Antibody mutations at the surface of the HicA toxin

The antibody Fv covered a largely helical surface of HicA, the toxin of a toxin-antitoxin system from Microbacteriaceae. This surface presented acidic, basic, aromatic and aliphatic side chains. No antibody described here was made or assayed, and all structures and binding effects are computed predictions.

Target sequence: MAAPQNITPDSRQILDQIEYHATTHKIGWNDLVTMLKEVAEVEESHGGGKIDVHLGNQRLEIRRPDGVPVSEATVLEVRRMFKHAGWMG

Starting Fv: VH: QVQLQQSGPEDVKPGASVKISCKASGYSSDESFLYLNWVKQSPGKGLEWLAHIEDDGDTNYNPSLKSRATLTVDKSSSTVYLELRSLTSEDSSVYYCARRSLDPSGTLKVYWGQGTTVTVSS VL: DIVMTQTPSSLPVSLGDQASISCRSSQSLGRGFSPIKLEWYLQKPGQSPKLLIYKASDRASGVPDRFSGSGSGTDFTLKISRVEAEDLGIYYCFQSSRKPGTFGAGTKLELK

Here is the predicted structure of the unmutated complex.
Amino acid sequence: MAAPQNITPDSRQILDQIEYHATTHKIGWNDLVTMLKEVAEVEESHGGGKIDVHLGNQRLEIRRPDGVPVSEATVLEVRRMFKHAGWMG
Amino acid sequence: QVQLQQSGPEDVKPGASVKISCKASGYSSDESFLYLNWVKQSPGKGLEWLAHIEDDGDTNYNPSLKSRATLTVDKSSSTVYLELRSLTSEDSSVYYCARRSLDPSGTLKVYWGQGTTVTVSS
Amino acid sequence: DIVMTQTPSSLPVSLGDQASISCRSSQSLGRGFSPIKLEWYLQKPGQSPKLLIYKASDRASGVPDRFSGSGSGTDFTLKISRVEAEDLGIYYCFQSSRKPGTFGAGTKLELK
């Protein structure tokens, strides 16, 4: 299970923030989804209200927040998915 | 601003247990206080990472503790506890808690408690 | 466990000197898309450690630019361009890229 090699600088910054647990509530939905598409398989719902993320044998469903940055709870779920896949921690 | 206040010094006998506290204050109400690390410093020696608890509640322990340590949390008082069991003279040390945080510019800062001295003597 | 070999153990200097401290890990600290979690700390007598550098080269909040870190893989360096009295103390490198996190043995920066 090899890590992706062509992660954009903006997505790298998001990954670093998630890894260090010092994430603020400043990660936008579109930026999060863009990063996830770079490192995992992402299936978007009809209408764009949620995504299904697959990384190795890990699966996470994430709902789009109402108009604000992604919640800390969602960021921690993403971090936990990466940890269980062996990418973070 | 974030402050970490640790419990006072402990004088104990070999084989006893000790429970060291680290109380966090000065963080915003929607920040987790749980992202804490514990570090040991023996007299005249360097630093040793012992354990951490992450924002999601996961705990990780240095194998050197040989399962003698437990982290617990009291969320109502924003306090993390490190319990050390079956103490020997090698456990005589200063124990620090530390928390990583980003400042508003996104730059890392680490806050440290003042340290708790544990002395194990017969 | 990753062994962090830190050299020298003692570094006598005059104020105004450049100082260089080395830290070598027993294994590469690169891991997937995670950052290299290599940090440098300074501990002054009677005080808690203070973070200087993280991710091998990024200065922590409030750290003056005379401190710089570099390196990758297994070889890491902390440099102080002009040593000031407040820089004296014991420097530690620390890795947390691989569990368990491990410190180097320390380098005492002291006056000649």

Numbering is sequential along each chain and follows no antibody scheme. HC and LC mark heavy and light chain residues, and unmarked residues belong to HicA. Each variant was built on the baseline, the best design up to that point, and its mutations were kept only where stated.

The predicted outcome of HC Y35K with LC G30V was essentially no change in engagement. HC Tyr35 had rested against His21, whereas in a shifted pose the lysine lay against Tyr20 and hydrogen-bonded to its backbone. LC Val30 only grazed Met1, so the variant apparently traded contacts of similar value.

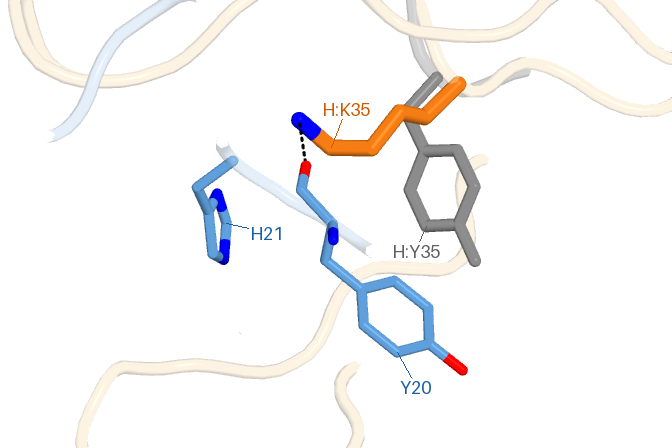
HC Y35K is shown near Tyr20 and His21, with the old binder overlaid on the new pose, the old side chain gray, the new one orange and target residues blue. Throughout, dashed lines are the polar contacts of just the one model drawn; the discussion ignores those that don't recur across predictions.

HC E54D, R100Y and S101W were expected to raise affinity and became part of the baseline. The pose moved, and the shorter HC Asp54 in CDR-H2 left His21 but kept the salt bridges to Arg79 and Lys83. In CDR-H3, HC Tyr100 maintained packing against Tyr20 and added a hydrogen bond from its backbone to His21. HC Trp101 covered His21, where serine had merely brushed Ala22. Aromatic packing may have helped, although the contributions were not separated.

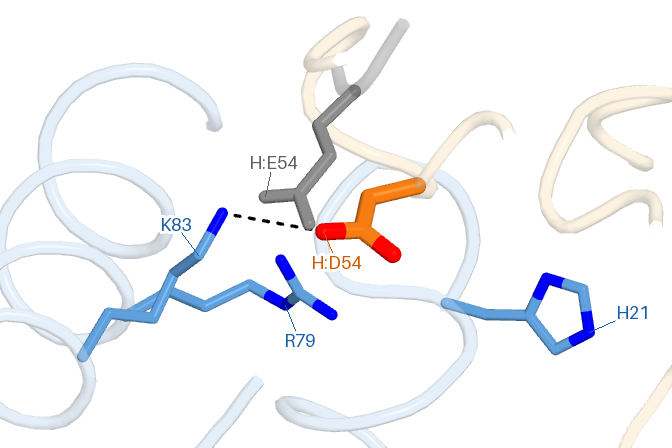
HC E54D is shown with His21, Arg79 and Lys83.

The variant with HC G106N and LC P35F was predicted to outperform the baseline and replaced it. HC Asn106 packed against Gln13 and hydrogen-bonded to Gln17, where glycine had offered almost nothing. In CDR-L1, LC Pro35 had lain on Asp16 and Glu19, but in the new pose the phenylalanine reached Leu15 and Trp87, a nonpolar patch suited to its ring.

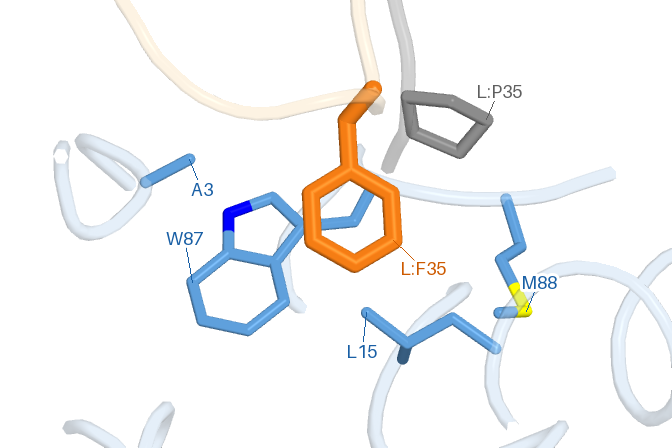
LC P35F is shown with Ala3, Leu15, Trp87 and Met88, the old binder overlaid on the new pose.

The modelled result of HC N106G with LC S34T and F35Y was a loss of engagement. Glycine gave up Gln13 and Gln17, and LC Thr34 found no stable partner. LC Tyr35 left Leu15 and Trp87 to hydrogen-bond with Glu19, suggesting that its hydroxyl preferred polar surroundings.

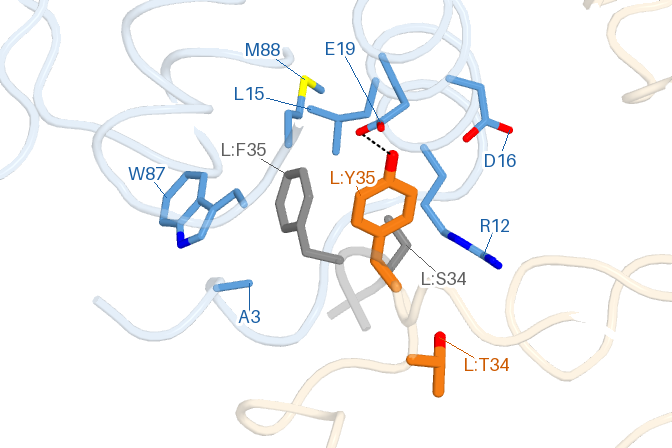
LC F35Y and S34T are shown with target residues including Arg12, Leu15, Glu19 and Trp87.

HC Y35S and N106L with LC K37P were expected to lower affinity sharply. The complex could not be modelled reliably, so the new contacts were unknown. The mutations removed the side chains behind the HC Tyr35 hydrogen bond and LC Lys37 salt bridge to Glu19, along with the amide that had engaged Gln17.

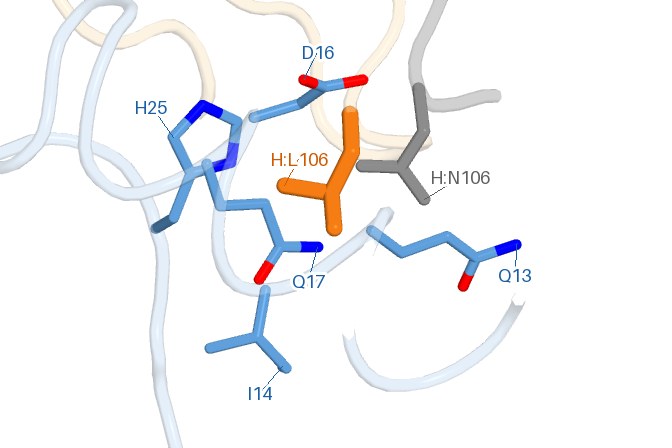
HC N106L is shown near Gln13, Asp16, Gln17 and His25, the variant overlaid on the earlier pose.

With HC S32E and Y35N, the binder was predicted to perform like the baseline. HC Glu32 exchanged a backbone hydrogen bond to His21 for packing against Thr23, near the similarly charged Glu72. HC Asn35 lost the tyrosine's packing against Glu19 and Tyr20 but hydrogen-bonded to the Glu19 backbone, so the ring appeared dispensable.

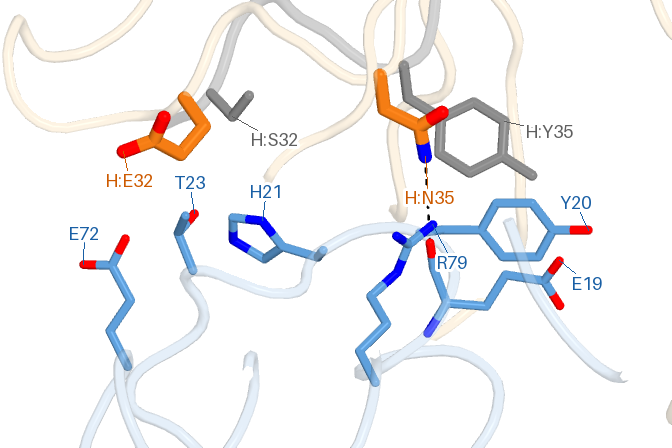
HC Y35N and S32E are shown with target residues including Glu19, Tyr20, Thr23 and Glu72.

The computed outcome of HC D58Y with LC S97Y was a large loss. HC Tyr58 still touched Lys83 but could not form the aspartate's salt bridge, and hydrogen bonds to Glu19 and His21 disappeared elsewhere. LC position 97 made no lasting contact before or after. The missing charge was a plausible cause, though an indirect LC effect remained possible.

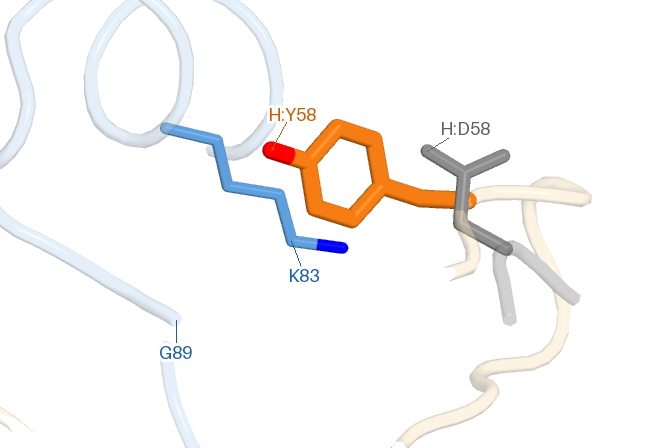
HC D58Y is shown with Lys83 and Gly89.

HC D30E and Y100E were expected to reduce affinity. HC Glu30 lost only marginal contacts with Thr23 and Thr24, while HC Glu100 kept those with Tyr20 and His21. These contacts explained little, although a carboxylate may be a poorer partner for Tyr20 than a ring.

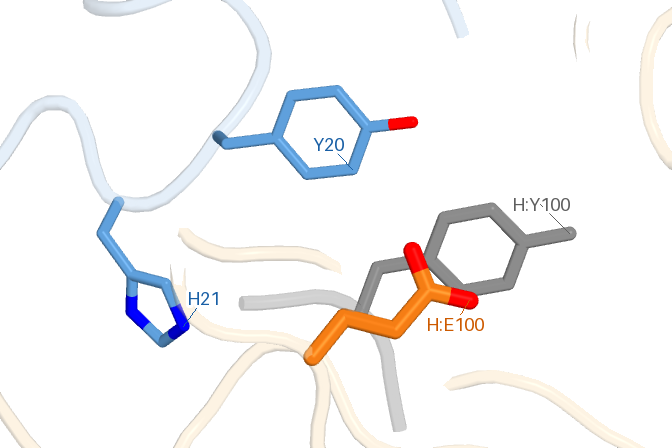
HC Y100E is shown with Tyr20 and His21.

The combination of HC S32E and N106G was predicted to underperform the baseline. Neither new residue held a contact, so their former links to His21, Gln13 and Gln17 were gone. Because HC S32E had been tolerated alongside HC Y35N, removal of HC Asn106 seemed the likelier cause.

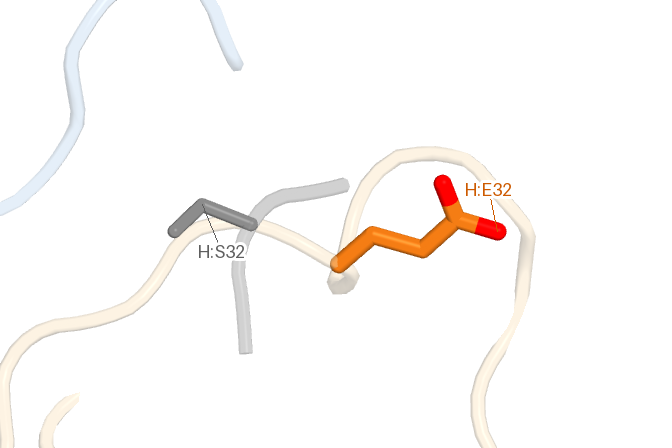
HC S32E is shown with the old binder overlaid on the new pose and no target residue near enough to draw.

For HC Y35G and D54E with LC F35P, the modelled outcome was weaker engagement. HC Gly35 lost Glu19 and Tyr20, while HC Glu54 retained both salt bridges. The pose shifted, with LC Pro35 lying on Glu19 and Tyr20 instead of Leu15 and Trp87. Losing the phenylalanine's nonpolar packing probably contributed.

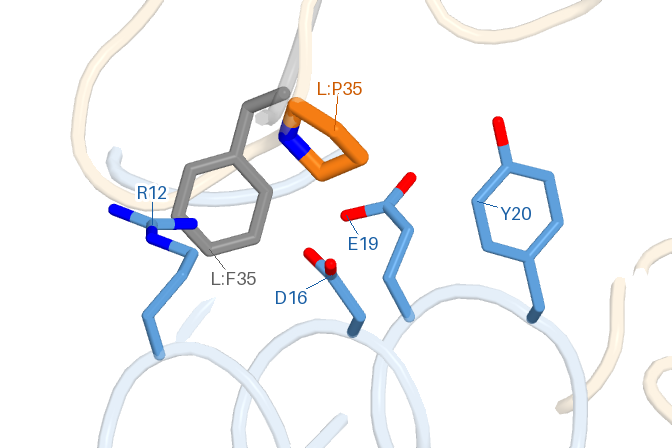
LC F35P is shown with Arg12, Asp16, Glu19 and Tyr20, the old binder overlaid on the new pose.

HC D58S and L102R were expected to lower affinity. HC Ser58 reduced the Lys83 salt bridge to a hydrogen bond. HC Arg102 stayed on Asp16 and Tyr20 and gained a salt bridge to Glu19, but gave up the leucine's packing against Gln17 and His25. The new charge pair apparently did not repay these losses.

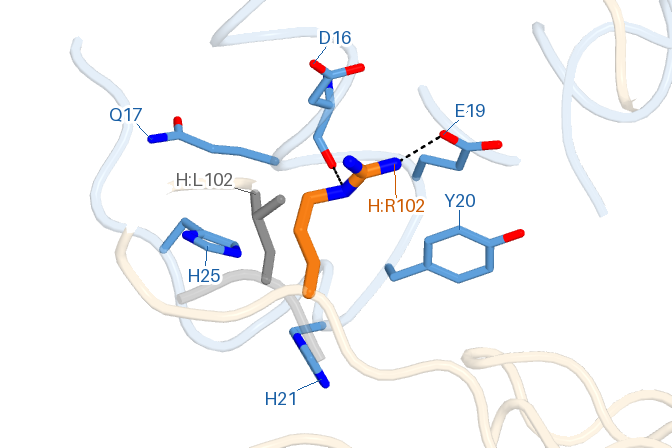
HC L102R is shown with Asp16, Gln17, Glu19, Tyr20, His21 and His25.

With HC E31D and D54N and LC F35L, the binder was predicted to fall below the baseline. The shorter HC Asp31 loosened its contact with Thr24, and neutral HC Asn54 lost the salt bridges to Arg79 and Lys83. LC Leu35 still reached Leu15 and Trp87, which pointed tentatively to the HC mutations.

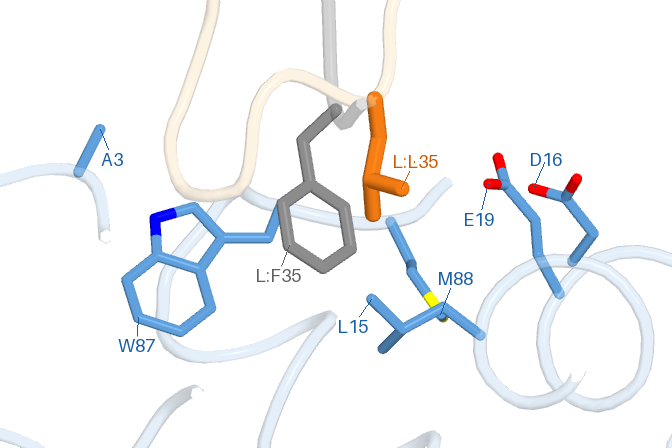
LC F35L is shown with target residues including Ala3, Leu15 and Trp87.

The predicted outcome of HC Y35N and D55L was an improvement, and both mutations entered the baseline. HC Asn35 kept only slight contact with Glu19 and Tyr20. HC Asp55 had hydrogen-bonded to the backbone of His21 and Ala22, whereas leucine packed against Arg79, perhaps along its aliphatic portion. The HC Asp103 backbone also gained a hydrogen bond to His25. The earlier neutral variant containing HC Y35N suggested a role for leucine, but neither mutation was examined alone.

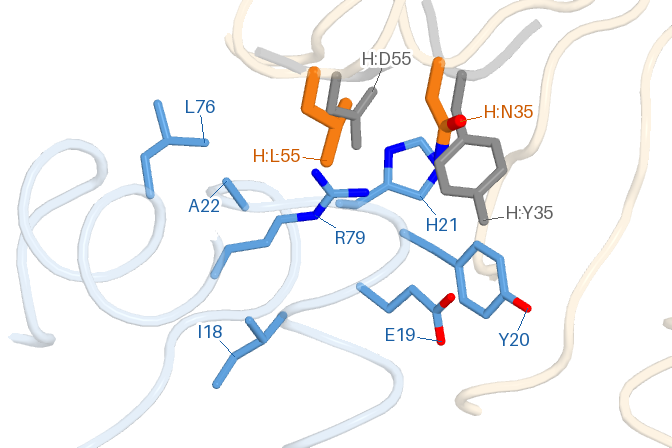
HC D55L and Y35N are shown with target residues including Glu19, Tyr20, His21, Ala22 and Arg79.

HC S32E and K109T with LC K99Y were expected to weaken binding. The HC positions made little or no contact before or after. LC Tyr99 lost the lysine's hydrogen bond to the backbone of the terminal Gly89, and LC Phe35 withdrew from Ala3, Pro4 and Trp87. The lysine may have helped hold the light chain in place.

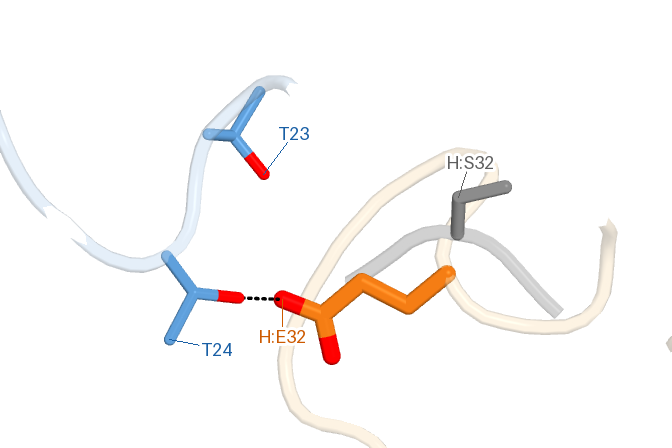
HC S32E is shown with Thr23 and Thr24.

The variant carrying HC D54E and Y100V was predicted to underperform the baseline by a wide margin. Both salt bridges and the Tyr20 contact survived, but the pose changed, separating HC Leu55 from Arg79 and LC Phe35 from Ala3 and Pro4. Side chain size at these positions may have set how the whole Fv was seated.

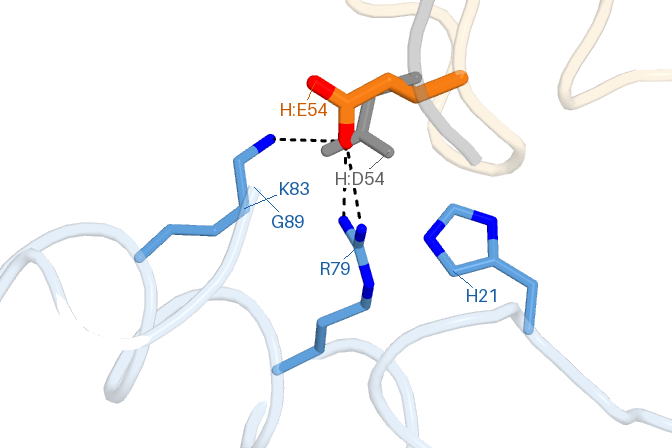
HC D54E is shown with His21, Arg79, Lys83 and Gly89.

The computed result of HC L102I with LC F33V and F35Y was a large loss of engagement. HC Ile102 no longer reached Gln17. LC Val33 moved onto the Leu15 and Trp87 patch, while LC Tyr35 left it for Arg12. LC Lys55 also lost Glu19 and Tyr20, so refilling the patch from another position apparently did not compensate.

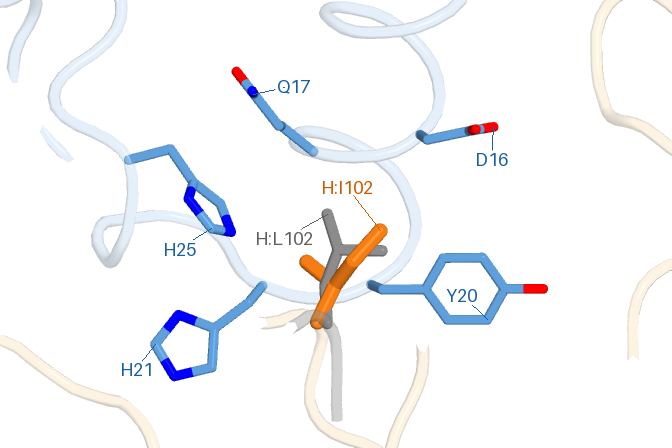
HC L102I is shown with Asp16, Gln17, Tyr20, His21 and His25.

The best design carried HC Y35N, E54D, D55L, R100Y, S101W and G106N with LC P35F. It was predicted to bind far better than the starting Fv, and its interface was modelled with confidence.

Final Fv: VH: QVQLQQSGPEDVKPGASVKISCKASGYSSDESFLNLNWVKQSPGKGLEWLAHIDLDGDTNYNPSLKSRATLTVDKSSSTVYLELRSLTSEDSSVYYCARYWLDPSNTLKVYWGQGTTVTVSS VL: DIVMTQTPSSLPVSLGDQASISCRSSQSLGRGFSFIKLEWYLQKPGQSPKLLIYKASDRASGVPDRFSGSGSGTDFTLKISRVEAEDLGIYYCFQSSRKPGTFGAGTKLELK

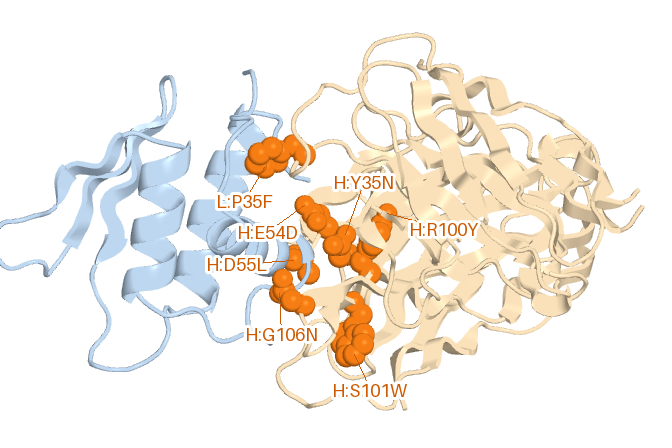
The final complex is shown with HicA pale blue, the Fv pale orange and side chains that differ from the start as orange spheres.

Although mutations were always assessed in groups, the predictions favored a consistent arrangement. Aspartates at HC 54, 56 and 58 met Lys83, with HC Asp54 and Leu55 also engaging Arg79. HC Tyr100, Leu102 and Leu108 packed around Tyr20, and the HC Asn106 amide engaged Gln17. LC Phe35 covered the nonpolar patch around Leu15 and Trp87, LC Lys37 and Lys55 paired with Glu19, and LC Lys99 reached Gly89. HC 35 did not need a ring. The predictions disfavored variants that neutralized HC 54 or 58, lengthened HC Asp54, or replaced HC Tyr100, Leu102 or Asn106. They likewise disfavored those that removed LC Lys37, Lys99 or Phe35, even when the phenylalanine became tyrosine.